The target is a DUF4265 domain-containing protein from Hymenobacteraceae.

Target sequence: MSKNTQGHKIIFRFHSDLFGKEITETLWALEVDASQNLYQIDSIPTFAPLIATEDVVRAEFDAMEEGLLYKETVTPSGNSTIQVIRQNEDTPLLDLRKRFAELGCVSEEVNEDFFVLEVPMNVNYAVVKEVLDELEEQEEVEYAEPSLSDVHREQTGG

Starting minibinder sequence: GFKEANEYLMRLAMKVLASRDEKDLKELFNAKLAVKKKYGGTRRAREALGKIFQIIAYLAALVKQ

In silico complex, binder last:
Amino acid sequence: MSKNTQGHKIIFRFHSDLFGKEITETLWALEVDASQNLYQIDSIPTFAPLIATEDVVRAEFDAMEEGLLYKETVTPSGNSTIQVIRQNEDTPLLDLRKRFAELGCVSEEVNEDFFVLEVPMNVNYAVVKEVLDELEEQEEVEYAEPSLSDVHREQTGG
Amino acid sequence: GFKEANEYLMRLAMKVLASRDEKDLKELFNAKLAVKKKYGGTRRAREALGKIFQIIAYLAALVKQ
């Protein structure tokens, strides 16, 4: 089954108790099988929970959102998503991102203090987590794990 | 105390939600850092600040869009 290289936007919607309303994030995706409404996620989520790059999701047009609305994850990729916020303004964000790139991760800058990290399935998350924890202890970063694949969860004991 | 600081962070978050302005988001980032340095030693404060972290992530995505 061939992929369509043209990008699609998938809208992720969930209720936020803190804001008292529904909130959304839009991610890029590649068409996998339009007849089955299947798309492969092609951008690193900034805040959408339980979503990682290369996940195959089902999404359908929604009139209220005027676009493709996420319905379910059909095939998890095994990649994980980590949110990283810099705590020390003297540490260049790019130096932090390079450190994780050397471990085999991919990252996208959200702003000058914040990037999101893709941990590929074939990268040992225990090694990545050790670096994250070291940096957090040093007050260089704060981080969260909005999506840990089963493989990566097992590597860190949960 | 921490309760007042947390309420201030929420007011800043609502300001970002309304303005969609990167400068307001930076103000929230800096305020959260300061609150964590002052109050982050207790479990309850750490839990509340973790929720603020997720709000910041959402707002960052919103402002980016």
């Amino acid at each position: 089954m061939s992929k369509n290289t043209q990008g699609h936007k998938i809208i992720f919607r969930f209720h936020s108790d803190l804001f008292g309303k529904e909130i959304t994030e839009t991610l890029w995706a590649l068409e996998v099988d339009a007849s089955q409404n299947l798309y492969q996620i092609d951008s690193i989520p900034t805040f959408a929970p339980l979503i990682a790059t290369e996940d195959v999701v089902r999404a359908e047009f929604d009139a209220m959102e005027e676009g493709l609305l996420y319905k379910e994850t059909v095939t998890p990729s095994g990649n994980s998503t980590i949110q990283v916020i810099r705590q020390n303004e003297d540490t260049p964000l790019l130096d932090l991102r390079k450190r994780f790139a050397e471990l085999g991760c991919v990252s996208e800058e959200v702003n000058e203090d914040f990037f999101v990290l893709e941990v590929p399935m074939n990268v040992n998350y225990a090694v990545v987590k050790e670096v994250l924890d070291e940096l957090e202890e040093q007050e260089e970063v704060e981080y969260a794990e909005p999506s840990l694949s089963d493989v990566h969860r097992e590597q860190t004991g949960g | 105390g921490f309760k007042e600081a947390n309420e201030y962070l929420m007011r800043l978050a609502m300001k970002v939600l309304a303005s969609r302005d990167e400068k307001d988001l930076k103000e929230l980032f800096n305020a959260k850092l300061a609150v964590k340095k002052k109050y982050g030693g207790t479990r309850r404060a750490r839990e509340a600040l973790g929720k603020i972290f997720q709000i910041i992530a959402y707002l960052a995505a919103l402002v980016k869009q």

Every structure and every effect on binding described here comes from computation rather than experiment.

## Mutant 1

M14R/L17E/L33R is predicted to improve binding greatly over the starting design, and becomes the current lead. E17 keeps leucine's contact with target F19 and adds a salt bridge to target K21. Position 14 shifts from target F19 to L18, while R33 still lies against target Q87 and now hydrogen-bonds to its backbone. The new charge pair plausibly helps, but three simultaneous mutations obscure the cause.

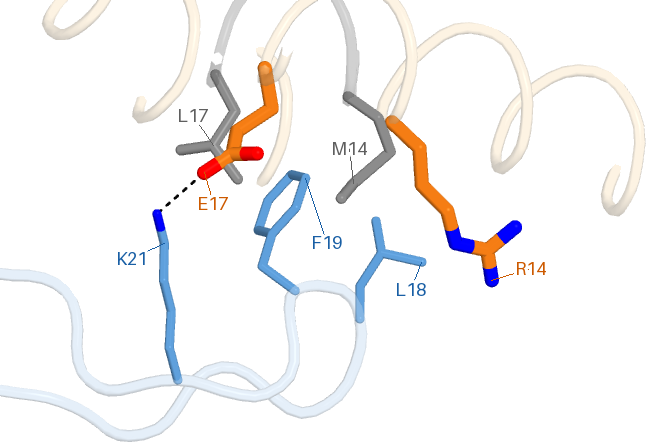
L17E and M14R beside target L18, F19 and K21, with old side chains gray, new ones orange and target residues blue. In every panel, a dashed line is a polar contact in that particular model; the text goes by what most predictions agree on, which may be fewer bonds.

## Mutant 2

Against the current lead, K32D/L59V is predicted to make a far poorer binder. D32 replaces a salt bridge to target E142 with a like-charge encounter, and binder K36 loses its bridge to E142 too. V59 still touches target F19, so repulsion is the likelier explanation.

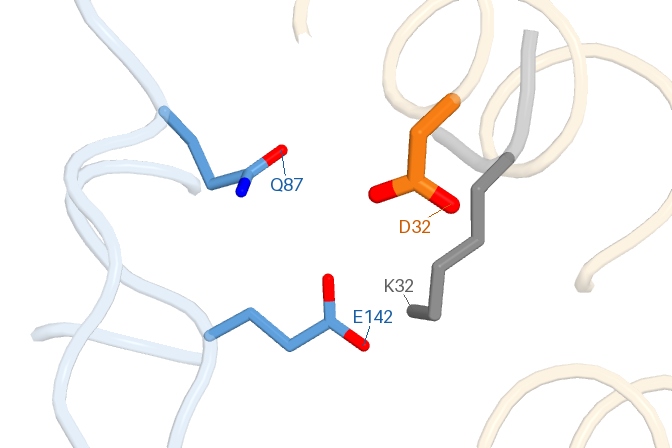
K32D with target Q87 and E142.

## Mutant 3

A60L appears to impair modelled binding severely. Alanine touches target F114, whereas leucine also reaches I85 and D113, and binder K26 loses its salt bridge to D113. Although binder K64 gains bridges, the extra bulk seems to disturb a close fit.

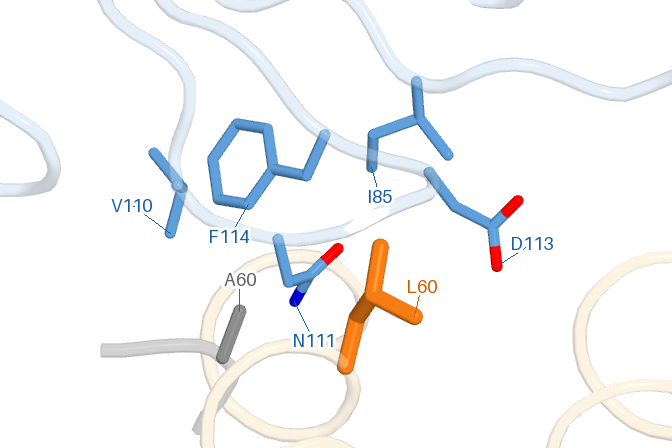
A60L among target I85, V110, N111, D113 and F114.

## Mutant 4

For E17D/K37H, the prediction is a large setback. D17 retains the contacts with target F19 and K21, and position 37 only grazes target E139 before and after. Binder Q54 loses its hydrogen bond to target Q83, but the mutated residues' own contacts do not explain the drop.

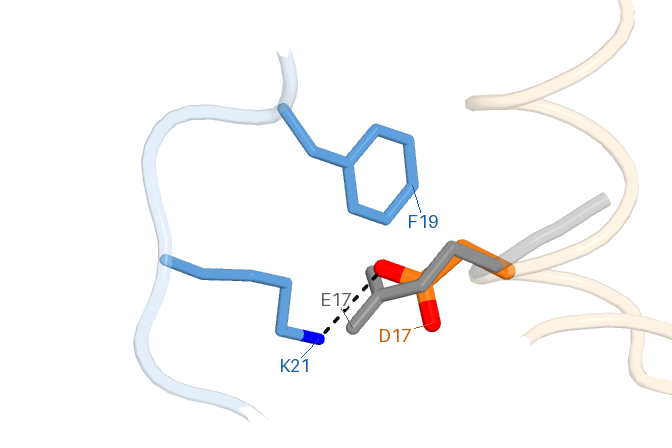
E17D with target F19 and K21.

## Mutant 5

R33L moves predicted binding upward and gives the new lead. The restored leucine gives up the hydrogen bond to target Q87's backbone, but rests against both Q87 and E142. Nonpolar packing apparently serves better here, which suggests that the first mutant's gain comes from M14R, L17E or both.

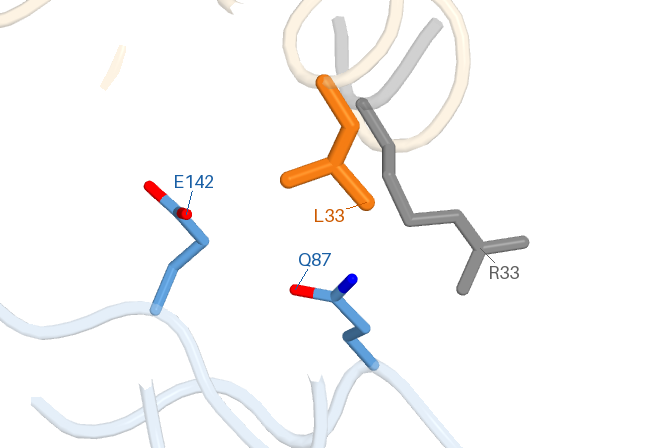
R33L with target Q87 and E142.

## Mutant 6

M10E/G50S may well bind more tightly than the current lead, according to the prediction, and both mutations are carried forward. E10 touches target L18 as methionine does, and position 50 has no stable target contact either way. The contacts leave this gain unexplained.

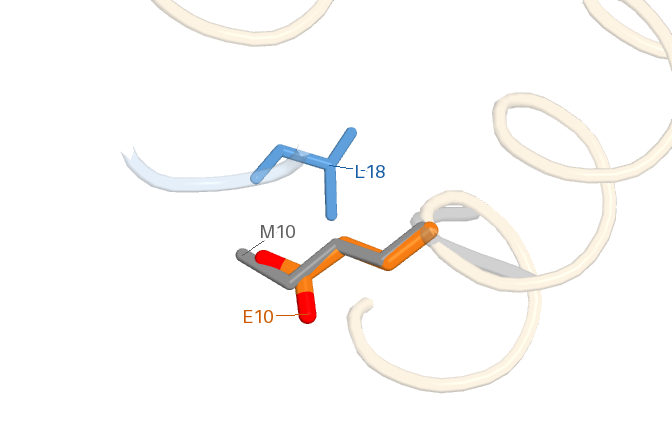
M10E with target L18.

## Mutant 7

A13Y/K26G is predicted to reduce binding sharply, and no reliable bound arrangement emerges. In the lead, A13 skims target L18 and F19, while K26 forms salt bridges with target E89, E112 and D113. Glycine removes that charge and may loosen the second helix, though the bulky tyrosine could also contribute.

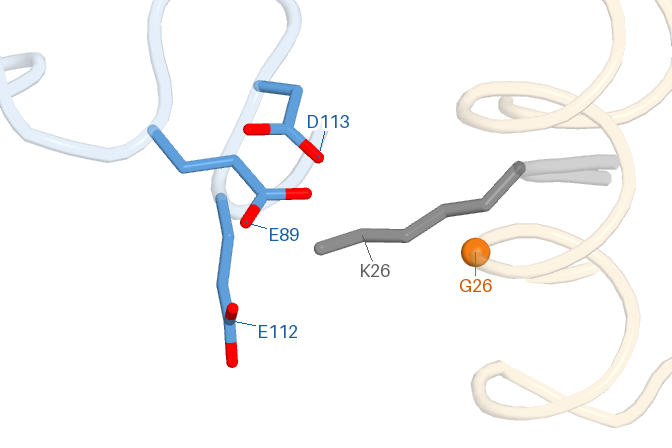
K26G with target E89, E112 and D113.

## Mutant 8

K32I/K37L is expected to leave the binder much weaker than the current lead. The lysines pair with target E142 and E139, respectively, whereas I32 makes no lasting contact and L37 only brushes E139. Hydrophobic side chains seem a poor substitute for positive charge beside these acids.

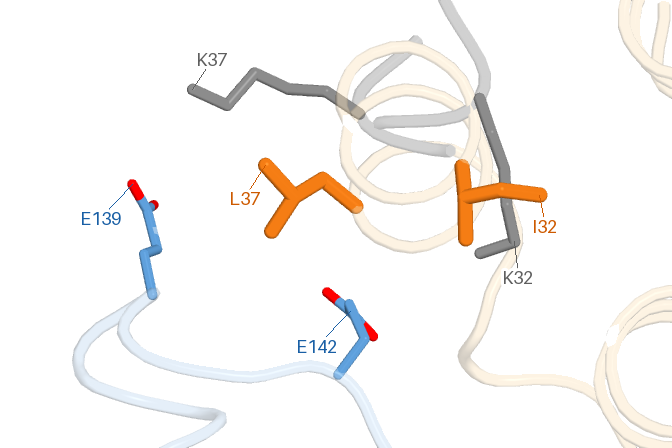
K37L and K32I with target E139 and E142.

## Mutant 9

Y58I appears to impair computed binding. From the third helix, tyrosine spans target F19, I23 and F47, but isoleucine reaches only F47. The shorter, branched side chain probably cannot cover this hydrophobic patch as a ring does.

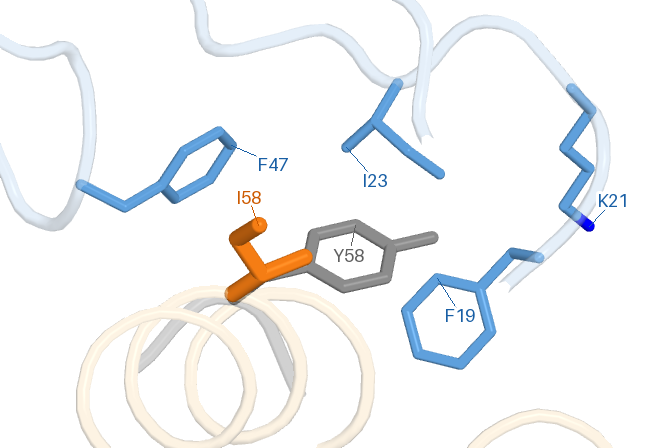
Y58I with target F19, K21, I23 and F47.

## Mutant 10

E17Y/A60L amounts to a major predicted setback. Y17 stays against target F19 but trades the salt bridge with K21 for packing and a hydrogen bond. L60 adds contacts with target I85 and N111, while binder K26 loses its bridges to target E112 and D113. Since A60L is costly alone, E17Y need not be responsible.

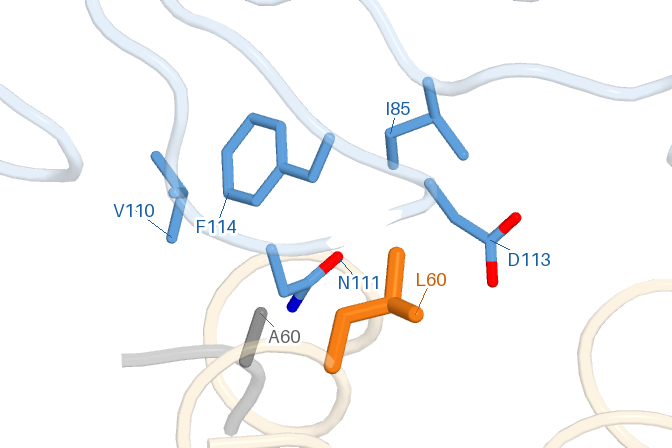
A60L beside target I85, V110, N111, D113 and F114.

## Mutant 11

K26H/I55W/A60L sends predicted binding steeply downward, and the binder cannot be placed with confidence. Mostly neutral histidine is unlikely to sustain K26's salt bridges, and tryptophan may crowd target L18 and F19, where I55 sits. With A60L also present, neither effect can be separated out.

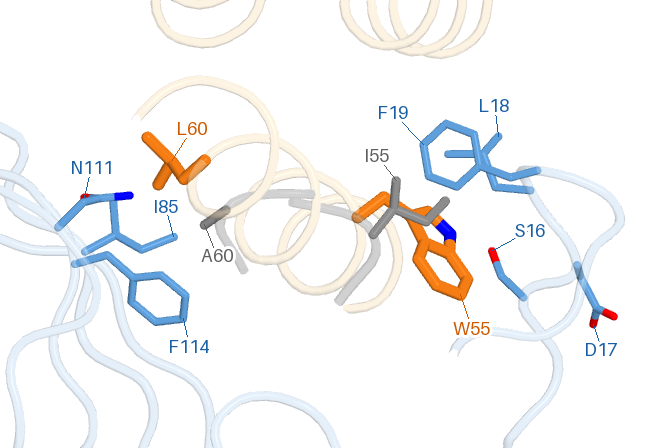
A60L and I55W with target residues including L18, F19, I85 and F114.

## Mutant 12

L33F/A60E may well bind far less tightly than the current lead, going by the prediction. F33 loses leucine's contact with target E142 and scarcely reaches Q87. E60 leaves target F114 to hydrogen-bond with N111, and binder K26 again loses its bridges to target E112 and D113. This fits a need for a small residue at 60, though L33F may share the cost.

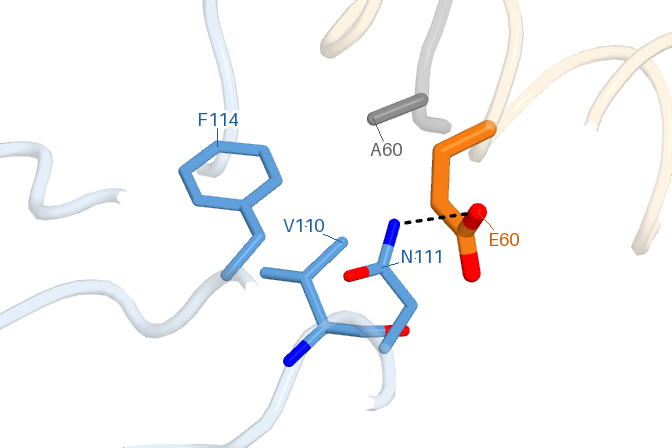
A60E with target V110, N111 and F114.

## Mutant 13

Relative to the current lead, A13I/R14Y greatly reduces predicted binding. Both positions go from glancing contact to packing against target L18 and F19, and Y14 hydrogen-bonds to the L18 backbone. However, binder E10 loses target L18, and binder F29 and L33 lose target E142. Added bulk in one place may shift the binder elsewhere.

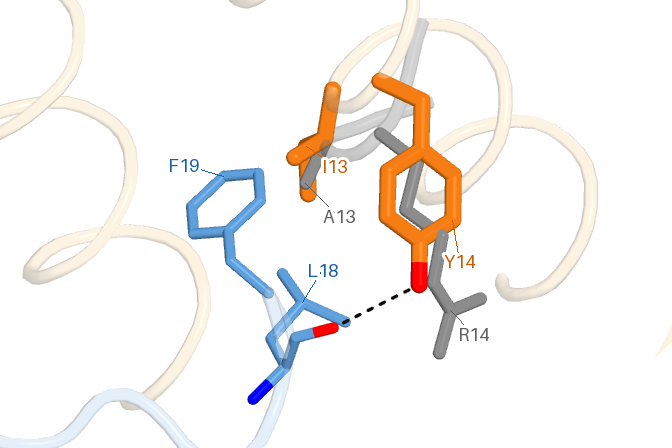
R14Y and A13I with target L18 and F19.

## Mutant 14

K64Q is predicted to leave binding essentially unchanged, so the lead stays. Lysine only brushes target E109 and V110, while glutamine settles against N111. The charge at this position seems to matter little.

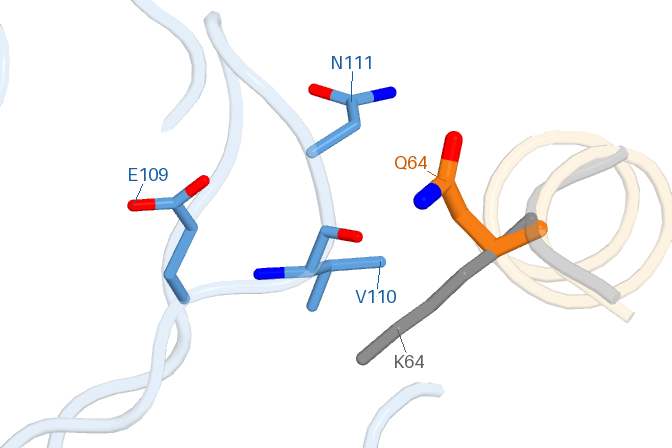
K64Q with target E109, V110 and N111.

## Mutant 15

R14L/A61S appears to have little effect on modelled binding and is not kept. L14 meets target L18 and F19 more fully than arginine does, and serine, small like alanine, preserves the contact with target F47. Both may be tolerated, or their effects may cancel.

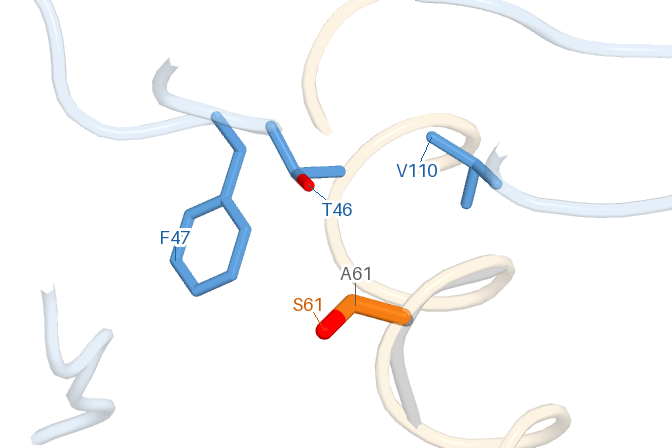
A61S with target T46, F47 and V110.

## Mutant 16

N30K comes out as a neutral change in predicted binding, and the lead stands. Asparagine has no steady partner, whereas K30 forms a salt bridge with target E89. Binder K26 loses its own bridge to E89, so one lysine probably just substitutes for another.

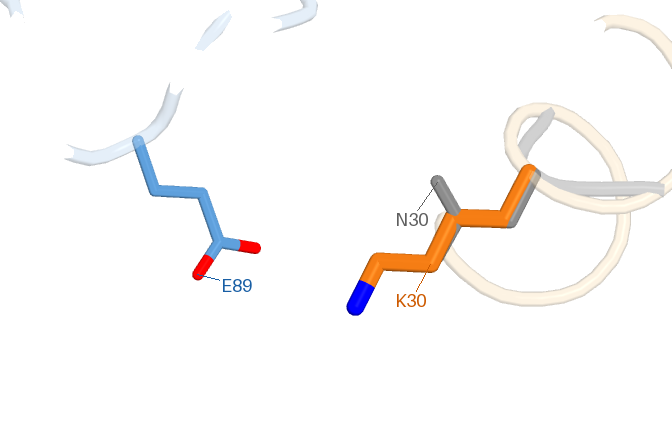
N30K with target E89.

## Mutant 17

With E10K/Q54R/I55V, predicted binding moves downward. K10 still touches target L18, and V55 keeps both L18 and F19. R54 loses glutamine's hydrogen bond to target Q83 and finds no replacement. That is the most visible loss, although the charge reversal and the smaller valine could also matter.

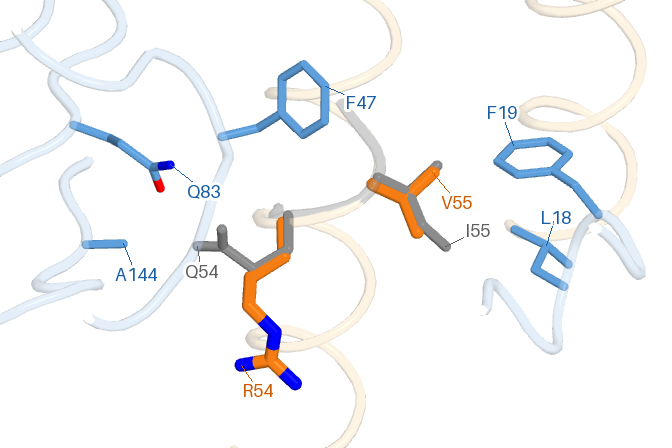
I55V and Q54R with target L18, F19, F47, Q83 and A144.

## What the predictions favor

The best design in the series is mutant 6. It differs from the starting design by M10E/M14R/L17E/G50S and is predicted to bind far better, with a confidently modelled interface.

Final sequence: GFKEANEYLERLARKVEASRDEKDLKELFNAKLAVKKKYGGTRRAREALSKIFQIIAYLAALVKQ

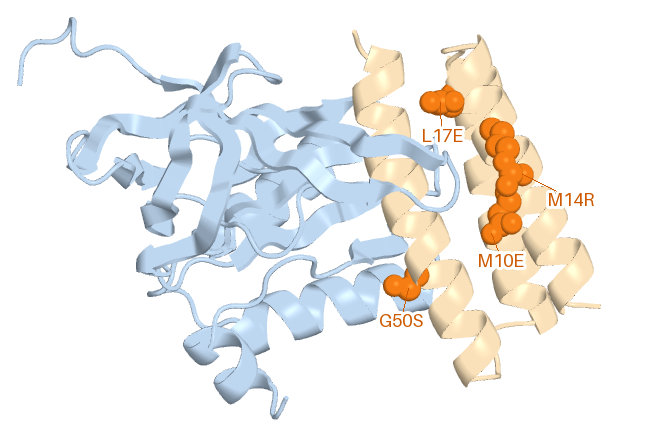
The final complex, with the target pale blue, the binder pale orange and side chains that differ from the start as orange spheres.

The predictions favor a largely hydrophobic face on the binder's third helix. F53 lies on the target strands around I85 and Y143, I55 and L59 meet the target loop bearing F19, and an aromatic Y58 spans target F19, I23 and F47. Small residues complete this face, with A57 and A60 against target F114 and A61 against target F47. Binder Q54 adds a hydrogen bond to target Q83.

On the second helix, they favor lysines at 26, 32, 36 and 37 facing the target's acidic residues, with nonpolar F29 and L33 against target Q87 and E142. On the first helix, the best design has glutamate at 17, paired with target K21. Positions 30 and 64 appear more forgiving.

The clearest things to avoid are enlarging A60 to leucine, replacing the Y58 ring with isoleucine, and putting arginine at 33. The combined mutants also argue against stripping positive charge from the second helix or adding bulk at 13, even when doing the latter creates new contacts.